# Mutations in a minibinder modelled against a Ferruginibacter Dps family protein

Target, a Dps family protein from Ferruginibacter: MKPNLGIPENHLQVISLELNKLLSDEFILYTKSRNYHWNIEGSNFSEMHQFYERQVNEINVMIDDIAERIRTIGFYAEARLEDYLKLTSLIEQPFTNSQNDQLKNLLGSHETIINNLRRLATLFADKHKDVGSSDFAVQLLEKHEKMAWMIRAHLSGH

Starting binder, 63 residues: GKTEFEKIIERVRDKYPKEAKKIEKAYEKARKVAKKKGYDEELYSEAITDIQDQAVDLLEKLE

The predicted pose of the binder on its target:
């Protein structure tokens, strides 16, 4: 059953494309964060293992929220790894045990997503007249900005 | 399965077949380049967004 949300279907399809692209980026970021959570080594292992776990858990919640928003506006969420790889803007780096490289890789991905979410907040509100999706994008933007700050704090010594 | 981008391309193909094919080729070329080492995530994101916006522009013209 198609929803009647006061937004034309063509606009909802474009919003769905953007949210599915975002969902794909979040799955790649999730996977990269889990890689570092599982594989971190070093003298501050306990701190970094727990830090990556907290990041992973936050991304997992955002993934569910994004998929359910896509369903809410009447479209199917992408749910295959193959499709995520087709849509994502993120790049997976080769394996690294360097804590600084891990943090820099994740920071870059958060910043890519932050830049996209800032674009989406304006796009959804202004072009598509979907203030609900715009507010949703702003909430994710603020979460990612805080997560990026936490990563920058671990890159101290600049 | 077809992604939402591929579904949009399908919707515009009947009326804009040359444009849809050009957009599809640009998308696959961008993905191939991004798989090479040293590609910048932000530049890739901008390129993909621009290509997808071309498809969205065609979708809007169906109105």
């Amino acid at each position: 059953m198609k929803p009647n949300l006061g937004i034309p279907e063509n606009h909802l399809q474009v919003i769905s494309l953007e949210l599915n692209k975002l969902l794909s980026d979040e799955f790649i970021l999730y996977t990269k964060s889990r890689n570092y959570h599982w594989n971190i080594e070093g003298s501050n292992f306990s701190e970094m293992h727990q830090f990556y776990e907290r990041q992973v858990n936050e991304i997992n919640v955002m993934i569910d929220d994004i998929a359910e928003r896509i369903r809410t506006i009447g479209f199917y969420a992408e749910a295959r790894l193959e499709d995520y790889l087709k849509l994502t803007s993120l790049i997976e780096q080769p394996f690294t045990n360097s804590q600084n490289d891990q943090l820099k890789n994740l920071l870059g991905s958060h910043e890519t997503i932050i830049n996209n979410l800032r674009r989406l907040a304006t796009l959804f509100a202004d072009k598509h007249k979907d203030v609900g999706s715009s507010d949703f994008a702003v909430q994710l933007l603020e979460k990612h900005e805080k997560m990026a700050w936490m990563i920058r704090a671990h890159l101290s010594g600049h | 399965g077809k992604t939402e981008f591929e579904k949009i391309i399908e919707r515009v193909r009947d009326k804009y077949p040359k444009e849809a094919k050009k957009i599809e080729k640009a998308y696959e070329k961008a993905r191939k380049v991004a798989k090479k080492k040293g590609y910048d995530e932000e530049l890739y994101s901008e390129a993909i967004t621009d290509i997808q916006d071309q498809a969205v522009d065609l979708l809007e013209k169906l109105e």

The site on the target included a helical stretch from N10 to K21, a largely loop region from E78 to Q93, and the helical residues K32, S109, T112, R119 and K127. The binder faced it with its N-terminus and three helices. All structures and binding outcomes were estimated by computation, and none was measured. Each mutant was made from the running best and compared with it.

## E42→A and Q52→S

Both positions lay in binder helix 3. E42 grazed target T112 and N115, while Q52 hydrogen-bonded to target K21. The takeaway for this pair was that predicted binding improved, and the mutant became the running best.

A42 made no persistent contact. S52 kept the hydrogen bond to K21, although binder T49 lost its own bond to that lysine. A short hydroxyl side chain was thus enough to reach K21, but the contacts did not explain the gain, and neither mutation could be credited alone.

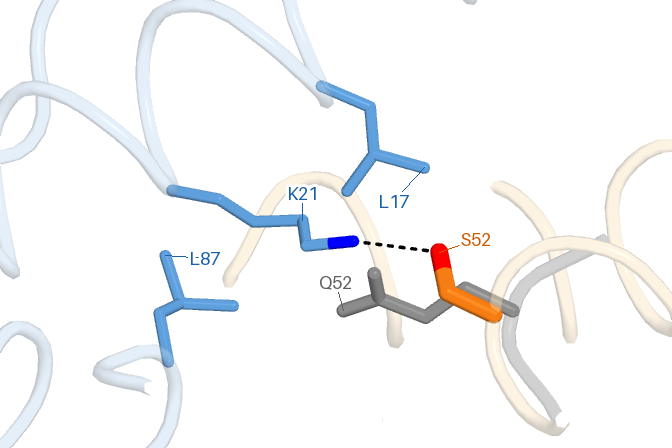
Q52→S beside target L17, K21 and L87, with the old side chain gray, the new one orange and target residues blue, as in all close-ups. These views use one predicted model apiece and draw its polar contacts as dashes; the text goes by what most predictions agree on, which may be fewer bonds.

## V56→L

V56, in binder helix 3, packed against target V14. Predicted affinity showed a large decline from the running best, and valine was retained.

L56 reached both V14 and L17 of the target. Elsewhere, binder E41 gained a hydrogen bond to the backbone of target S109, while binder E4 and Y39 lost their packing on target Q13 and I91, respectively. The longer side chain may have pushed the helix out of a close fit, at a cost greater than the added hydrophobic contact repaid.

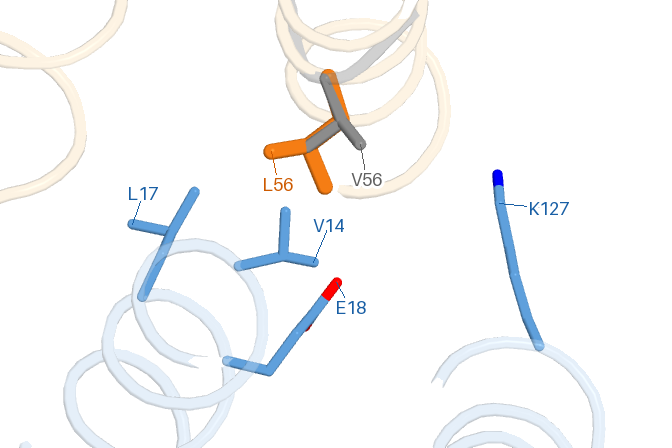
V56→L with target V14, L17, E18 and K127.

## R31→N and E41→H

R31, in binder helix 2, lay against target K86. E41, in helix 3, formed a salt bridge with target K32, packed on L90 and I91, and hydrogen-bonded to S109, T112 and the I91 backbone. Set against the running best, the modelled affinity of this mutant came out far behind, and it was discarded.

No reliable bound arrangement was obtained. Histidine lacks the negative charge and branched pair of acceptor oxygens that probably suited glutamate to this polar site. Asparagine is also much shorter than arginine, so either mutation could have contributed.

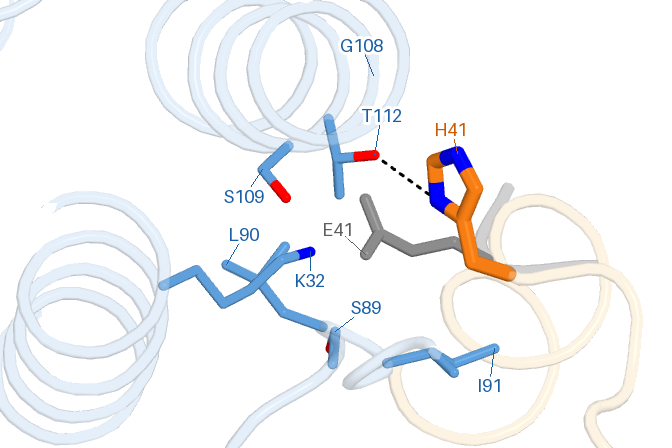
E41→H with target K32, S89, L90, I91, G108, S109 and T112.

## I8→L and S45→A

I8, in binder helix 1, packed on target Q13 and L17. S45, in helix 3, lightly contacted target S89 and T112. With these mutations applied, expected binding went down sharply, so neither was kept.

The binder could not be placed on the target with confidence. Leucine has the volume of isoleucine but branches farther from the backbone, which may have spoiled the fit. The simultaneous removal of the S45 hydroxyl left the cause open.

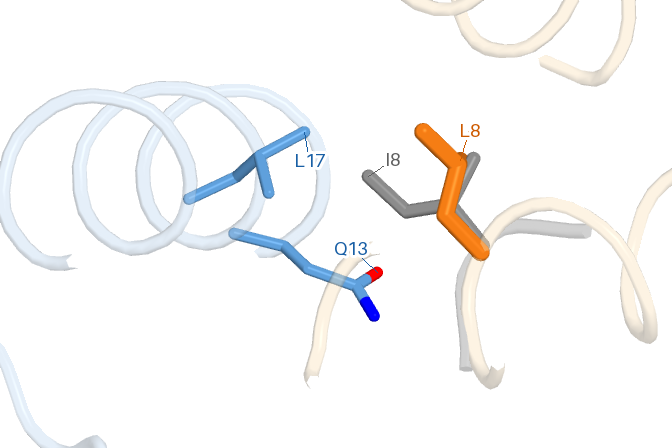
I8→L with target Q13 and L17.

## E6→N, I8→L and E63→I

In binder helix 1, E6 formed a salt bridge with target K86 and I8 rested on target Q13 and L17. The C-terminal E63 packed on and hydrogen-bonded to target N10. Predicted binding deteriorated greatly, and the running best stood.

The binder shifted on the target. N6 only brushed target E78 and D83, L8 hardly reached Q13, and I63 packed on Q13. Binder T3 exchanged packing on target D83 and L87 for a hydrogen bond to E78, binder F5 met target L17 and L87, and binder E4 lost its bond to Q13. Both mutants containing L8 had fared badly, which suggested a preference for isoleucine, although the lost salt bridge and hydrogen bond could also have been responsible here.

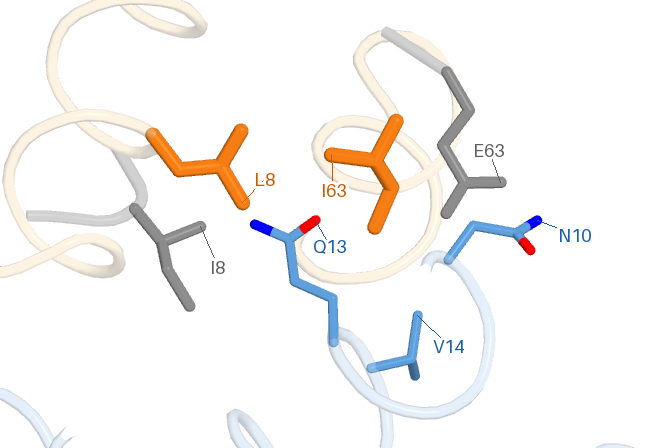
E63→I and I8→L with target N10, Q13 and V14, the old binder superimposed on the new pose.

## E60→L

E60, near the end of binder helix 3, formed a salt bridge with target K127. Computed affinity showed an improvement over the running best, and L60 was carried forward.

The leucine packed on target N10, H11 and V14. Binder D57 took over the salt bridge with K127, binder L59 packed on N10, and binder E4 gained a hydrogen bond to target S16. Covering the surface around V14 with a nonpolar side chain was probably worth more than an exposed ion pair, which competes with water.

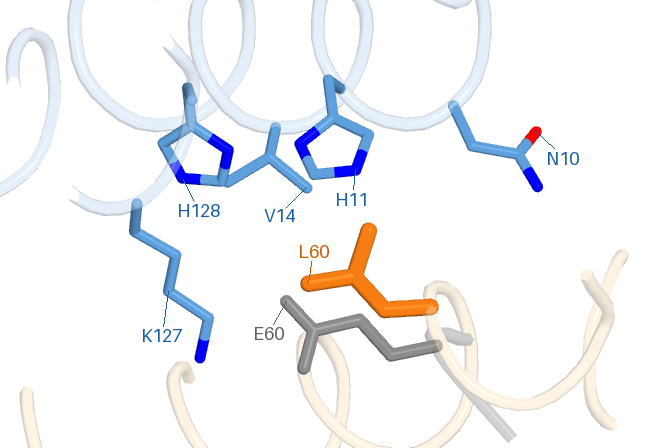
E60→L with target N10, H11, V14, K127 and H128.

## E46→Q, A47→E and D57→E

All three positions lay in binder helix 3. E46 and A47 had no lasting target contact, whereas D57 paired with target K127. The predicted affinity of the triple mutant came out ahead, making it the running best.

None of the new side chains contacted the target consistently. The K127 salt bridge disappeared, and binder S45 gained a hydrogen bond to target S89. Glutamate favors a helix more than aspartate does, which might have helped, but the contacts offered little explanation and no mutation was isolated.

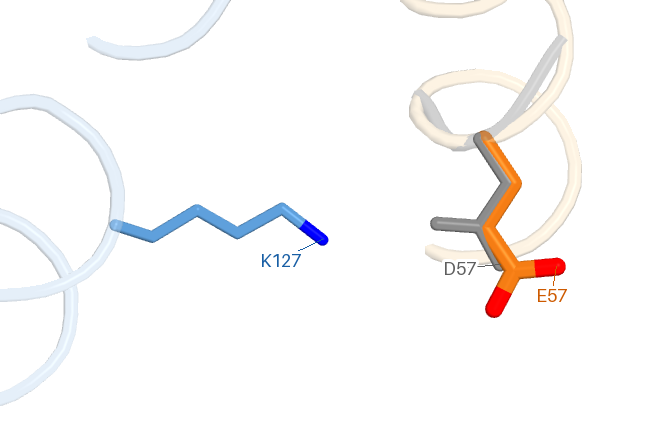
D57→E with target K127.

## D50→E

D50, in binder helix 3, had no regular partner on the target. With glutamate in its place, expected binding stayed about flat, and the mutation was not adopted.

E50 likewise made no stable contact, although binder I48 now packed on target S89. Keeping the same charge at a position clear of the target probably changed little.

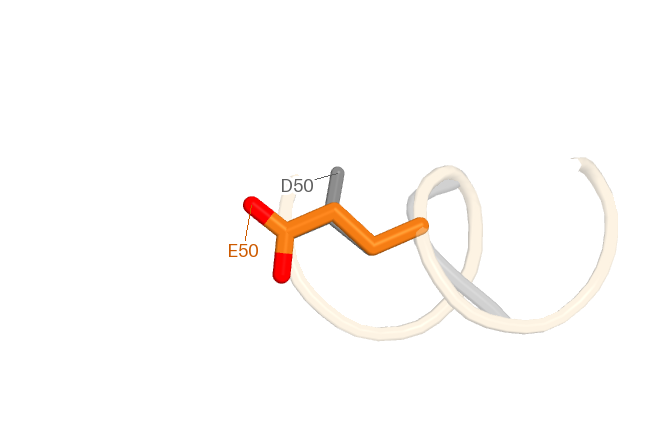
D50→E, with no target residue close enough to be drawn.

## K2→L, E4→A and K7→I

Binder K2, in the N-terminal loop, grazed target E78, and K7, in helix 1, grazed target Q13. Between them, E4 hydrogen-bonded to Q13, packed on target S16 and L17, and bonded to E78 through a backbone hydrogen bond. Predicted binding held roughly steady, and the running best was unchanged.

L2 and I7 remained marginal. A4 lost the Q13 bond but packed on target L17 and N20 and kept the backbone bond to E78. Binder E41 lost its bond to the backbone of target S109. The E4 carboxylate appeared dispensable, unless the accompanying mutations compensated for it.

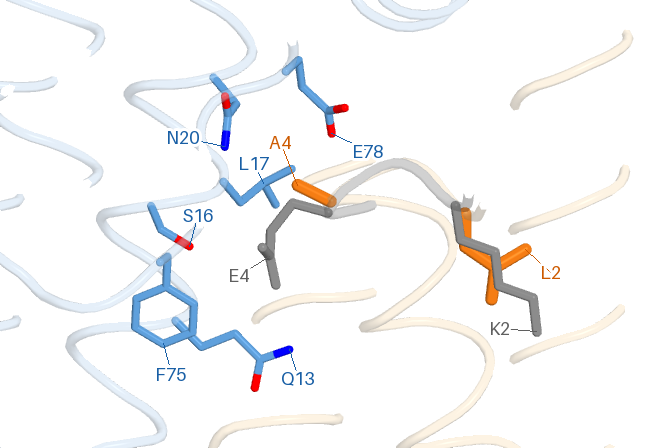
E4→A and K2→L with target Q13, S16, L17, N20, F75 and E78.

## A42→P

A42, early in binder helix 3, made only slight contact with target T112. Modelled affinity declined from the running best, so alanine stayed.

P42 had no steady contact, and the neighboring E41 lost both its packing on target S109 and its bond to that residue's backbone. Proline restricts the backbone and lacks an amide hydrogen, so it may have distorted the turn that positioned E41.

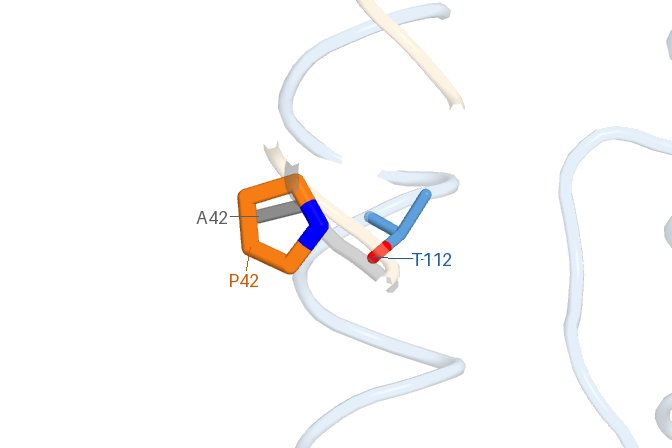
A42→P with target T112.

## T3→S

T3, in the binder's N-terminal loop, packed on target D83, K86 and L87. The serine mutant came out behind the running best in predicted affinity and was set aside.

S3 packed only on L87, and binder R31 lost a hydrogen bond to the backbone of target L85. Since serine keeps the hydroxyl, the threonine methyl group was probably what completed the fit.

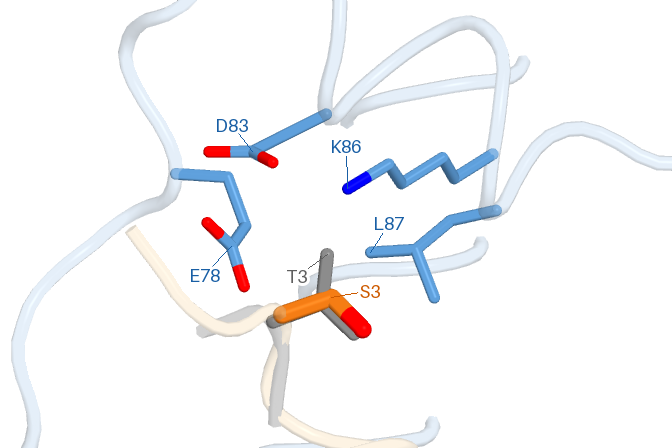
T3→S with target E78, D83, K86 and L87.

## D40→N and L59→K

D40, in the loop before binder helix 3, brushed target I91. L59, within that helix, packed on target N10 and Q13. When both were replaced, expected binding went down, and the pair was not retained.

N40 stayed peripheral. K59 hydrogen-bonded to N10 and Q13, while binder R11 lost its bonds to the same residues. Binder E41 also lost its bond to target T112, despite which the interface gained contacts elsewhere: binder I48 with target S89, and a salt bridge from binder D53 to target R119. Lysine may merely have displaced R11 while giving up the leucine's packing, although an effect of N40 on the adjacent E41 could not be excluded.

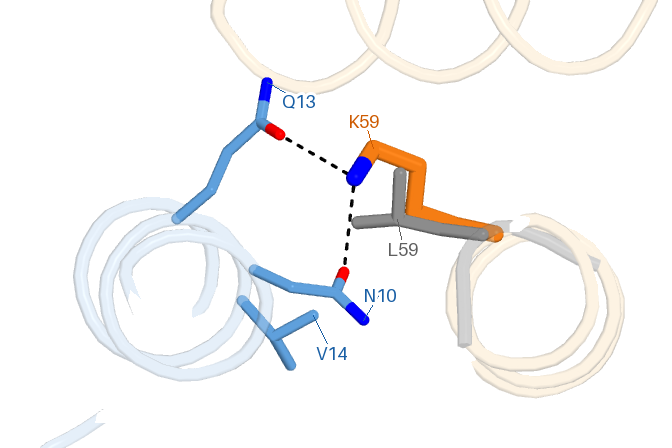
L59→K with target N10, Q13 and V14.

## D53→E

D53, in binder helix 3, sat close to the like-charged target E18. The takeaway for D53→E was essentially unchanged predicted binding, and aspartate was kept.

The longer E53 formed a salt bridge with target R119. This more favorable pairing brought no clear benefit, perhaps because hydration and lost side-chain freedom offset it.

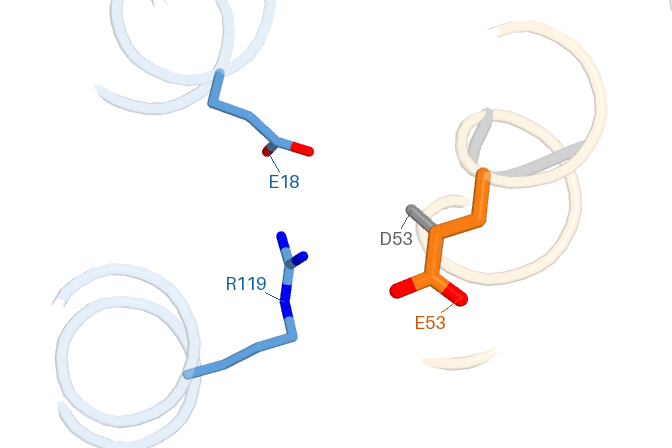
D53→E with target E18 and R119.

## G1→S

G1, at the binder's N-terminus, lightly touched target R80 and D83. Computed affinity showed no real departure from the running best, which remained in place.

S1 hydrogen-bonded to R80. A bond made from an exposed and probably mobile chain end would be expected to contribute little.

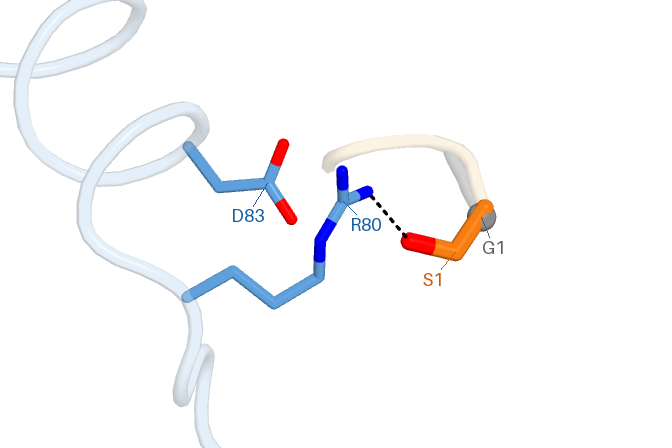
G1→S with target R80 and D83.

## E4→Q

E4, in binder helix 1, hydrogen-bonded to target Q13, packed on S16 and L17, and made a backbone hydrogen bond with E78. The glutamine mutant came out about even in predicted affinity and was not carried forward.

Q4 hydrogen-bonded to Q13 and S16, packed on Q13 and L17, and preserved the backbone bond. Binder E41 again lost its bond to the backbone of target S109. Together with the earlier alanine mutant, this suggested that position 4 did not need a charge.

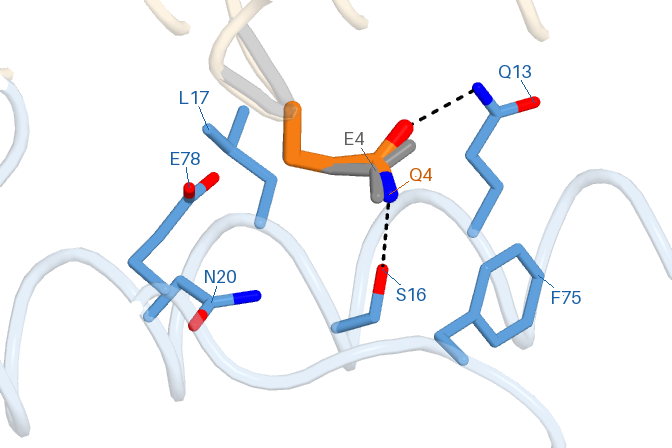
E4→Q with target Q13, S16, L17, N20, F75 and E78.

## E41→I and Y44→Q

In binder helix 3, E41 paired with target K32, hydrogen-bonded to S109, T112 and the I91 and S109 backbones, and packed on L90, I91 and S109. Y44 lay on target S89 and I91. With these mutations, expected binding fell steeply, and both were rejected.

Neither I41 nor Q44 held a target contact. Binder Y39 also came off target I91, while binder R31 gained a bond to the backbone of target K86. Isoleucine cannot reproduce glutamate's polar interactions, and glutamine lacks tyrosine's broad ring, so both probably mattered, though their effects were not separated.

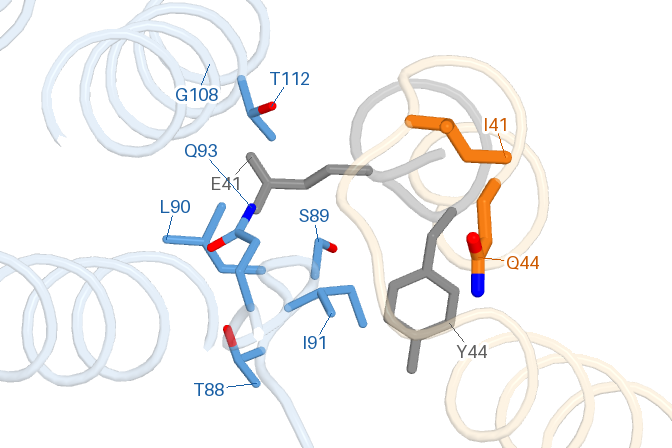
E41→I and Y44→Q with target T88, S89, L90, I91, Q93, G108 and T112.

## The final design

Best sequence overall: GKTEFEKIIERVRDKYPKEAKKIEKAYEKARKVAKKKGYDEALYSQEITDISDQAVELLLKLE

It carried E42→A, E46→Q, A47→E, Q52→S, D57→E and E60→L, all in helix 3. Its interface was modelled with confidence, and its predicted binding was far better than that of the starting binder.

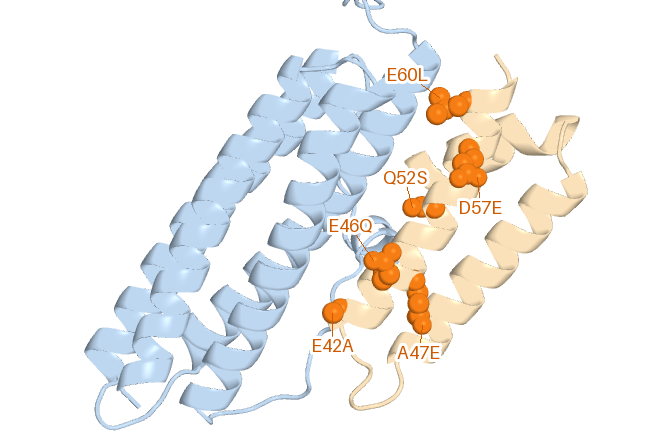
The whole final complex, with the target pale blue, the binder pale orange and the side chains that differ from the start shown as orange spheres.

## What the predictions favored against this target

The predictions favored glutamate at binder position 41, engaging target K32, S109 and T112, with Y39 and Y44 covering target I91. Both mutants that replaced E41 fared far worse, although each carried another mutation. Along the target helix from N10 to L17, they favored closely fitted nonpolar side chains: V56 and L60 on single-mutation evidence, and I8 and L59 less certainly. Threonine suited position 3, against target D83, K86 and L87, and serine sufficed at 52 to bond to target K21.

Binder positions 1, 4, 50 and 53 tolerated the changes tried. New polar contacts at the edge gave no clear predicted gain, and the salt bridge to target K127 was expendable. The predictions argued against leucine at 56, serine at 3 and proline at 42, and, more tentatively, against leucine at 8, lysine at 59 and removal of the carboxylate at 41.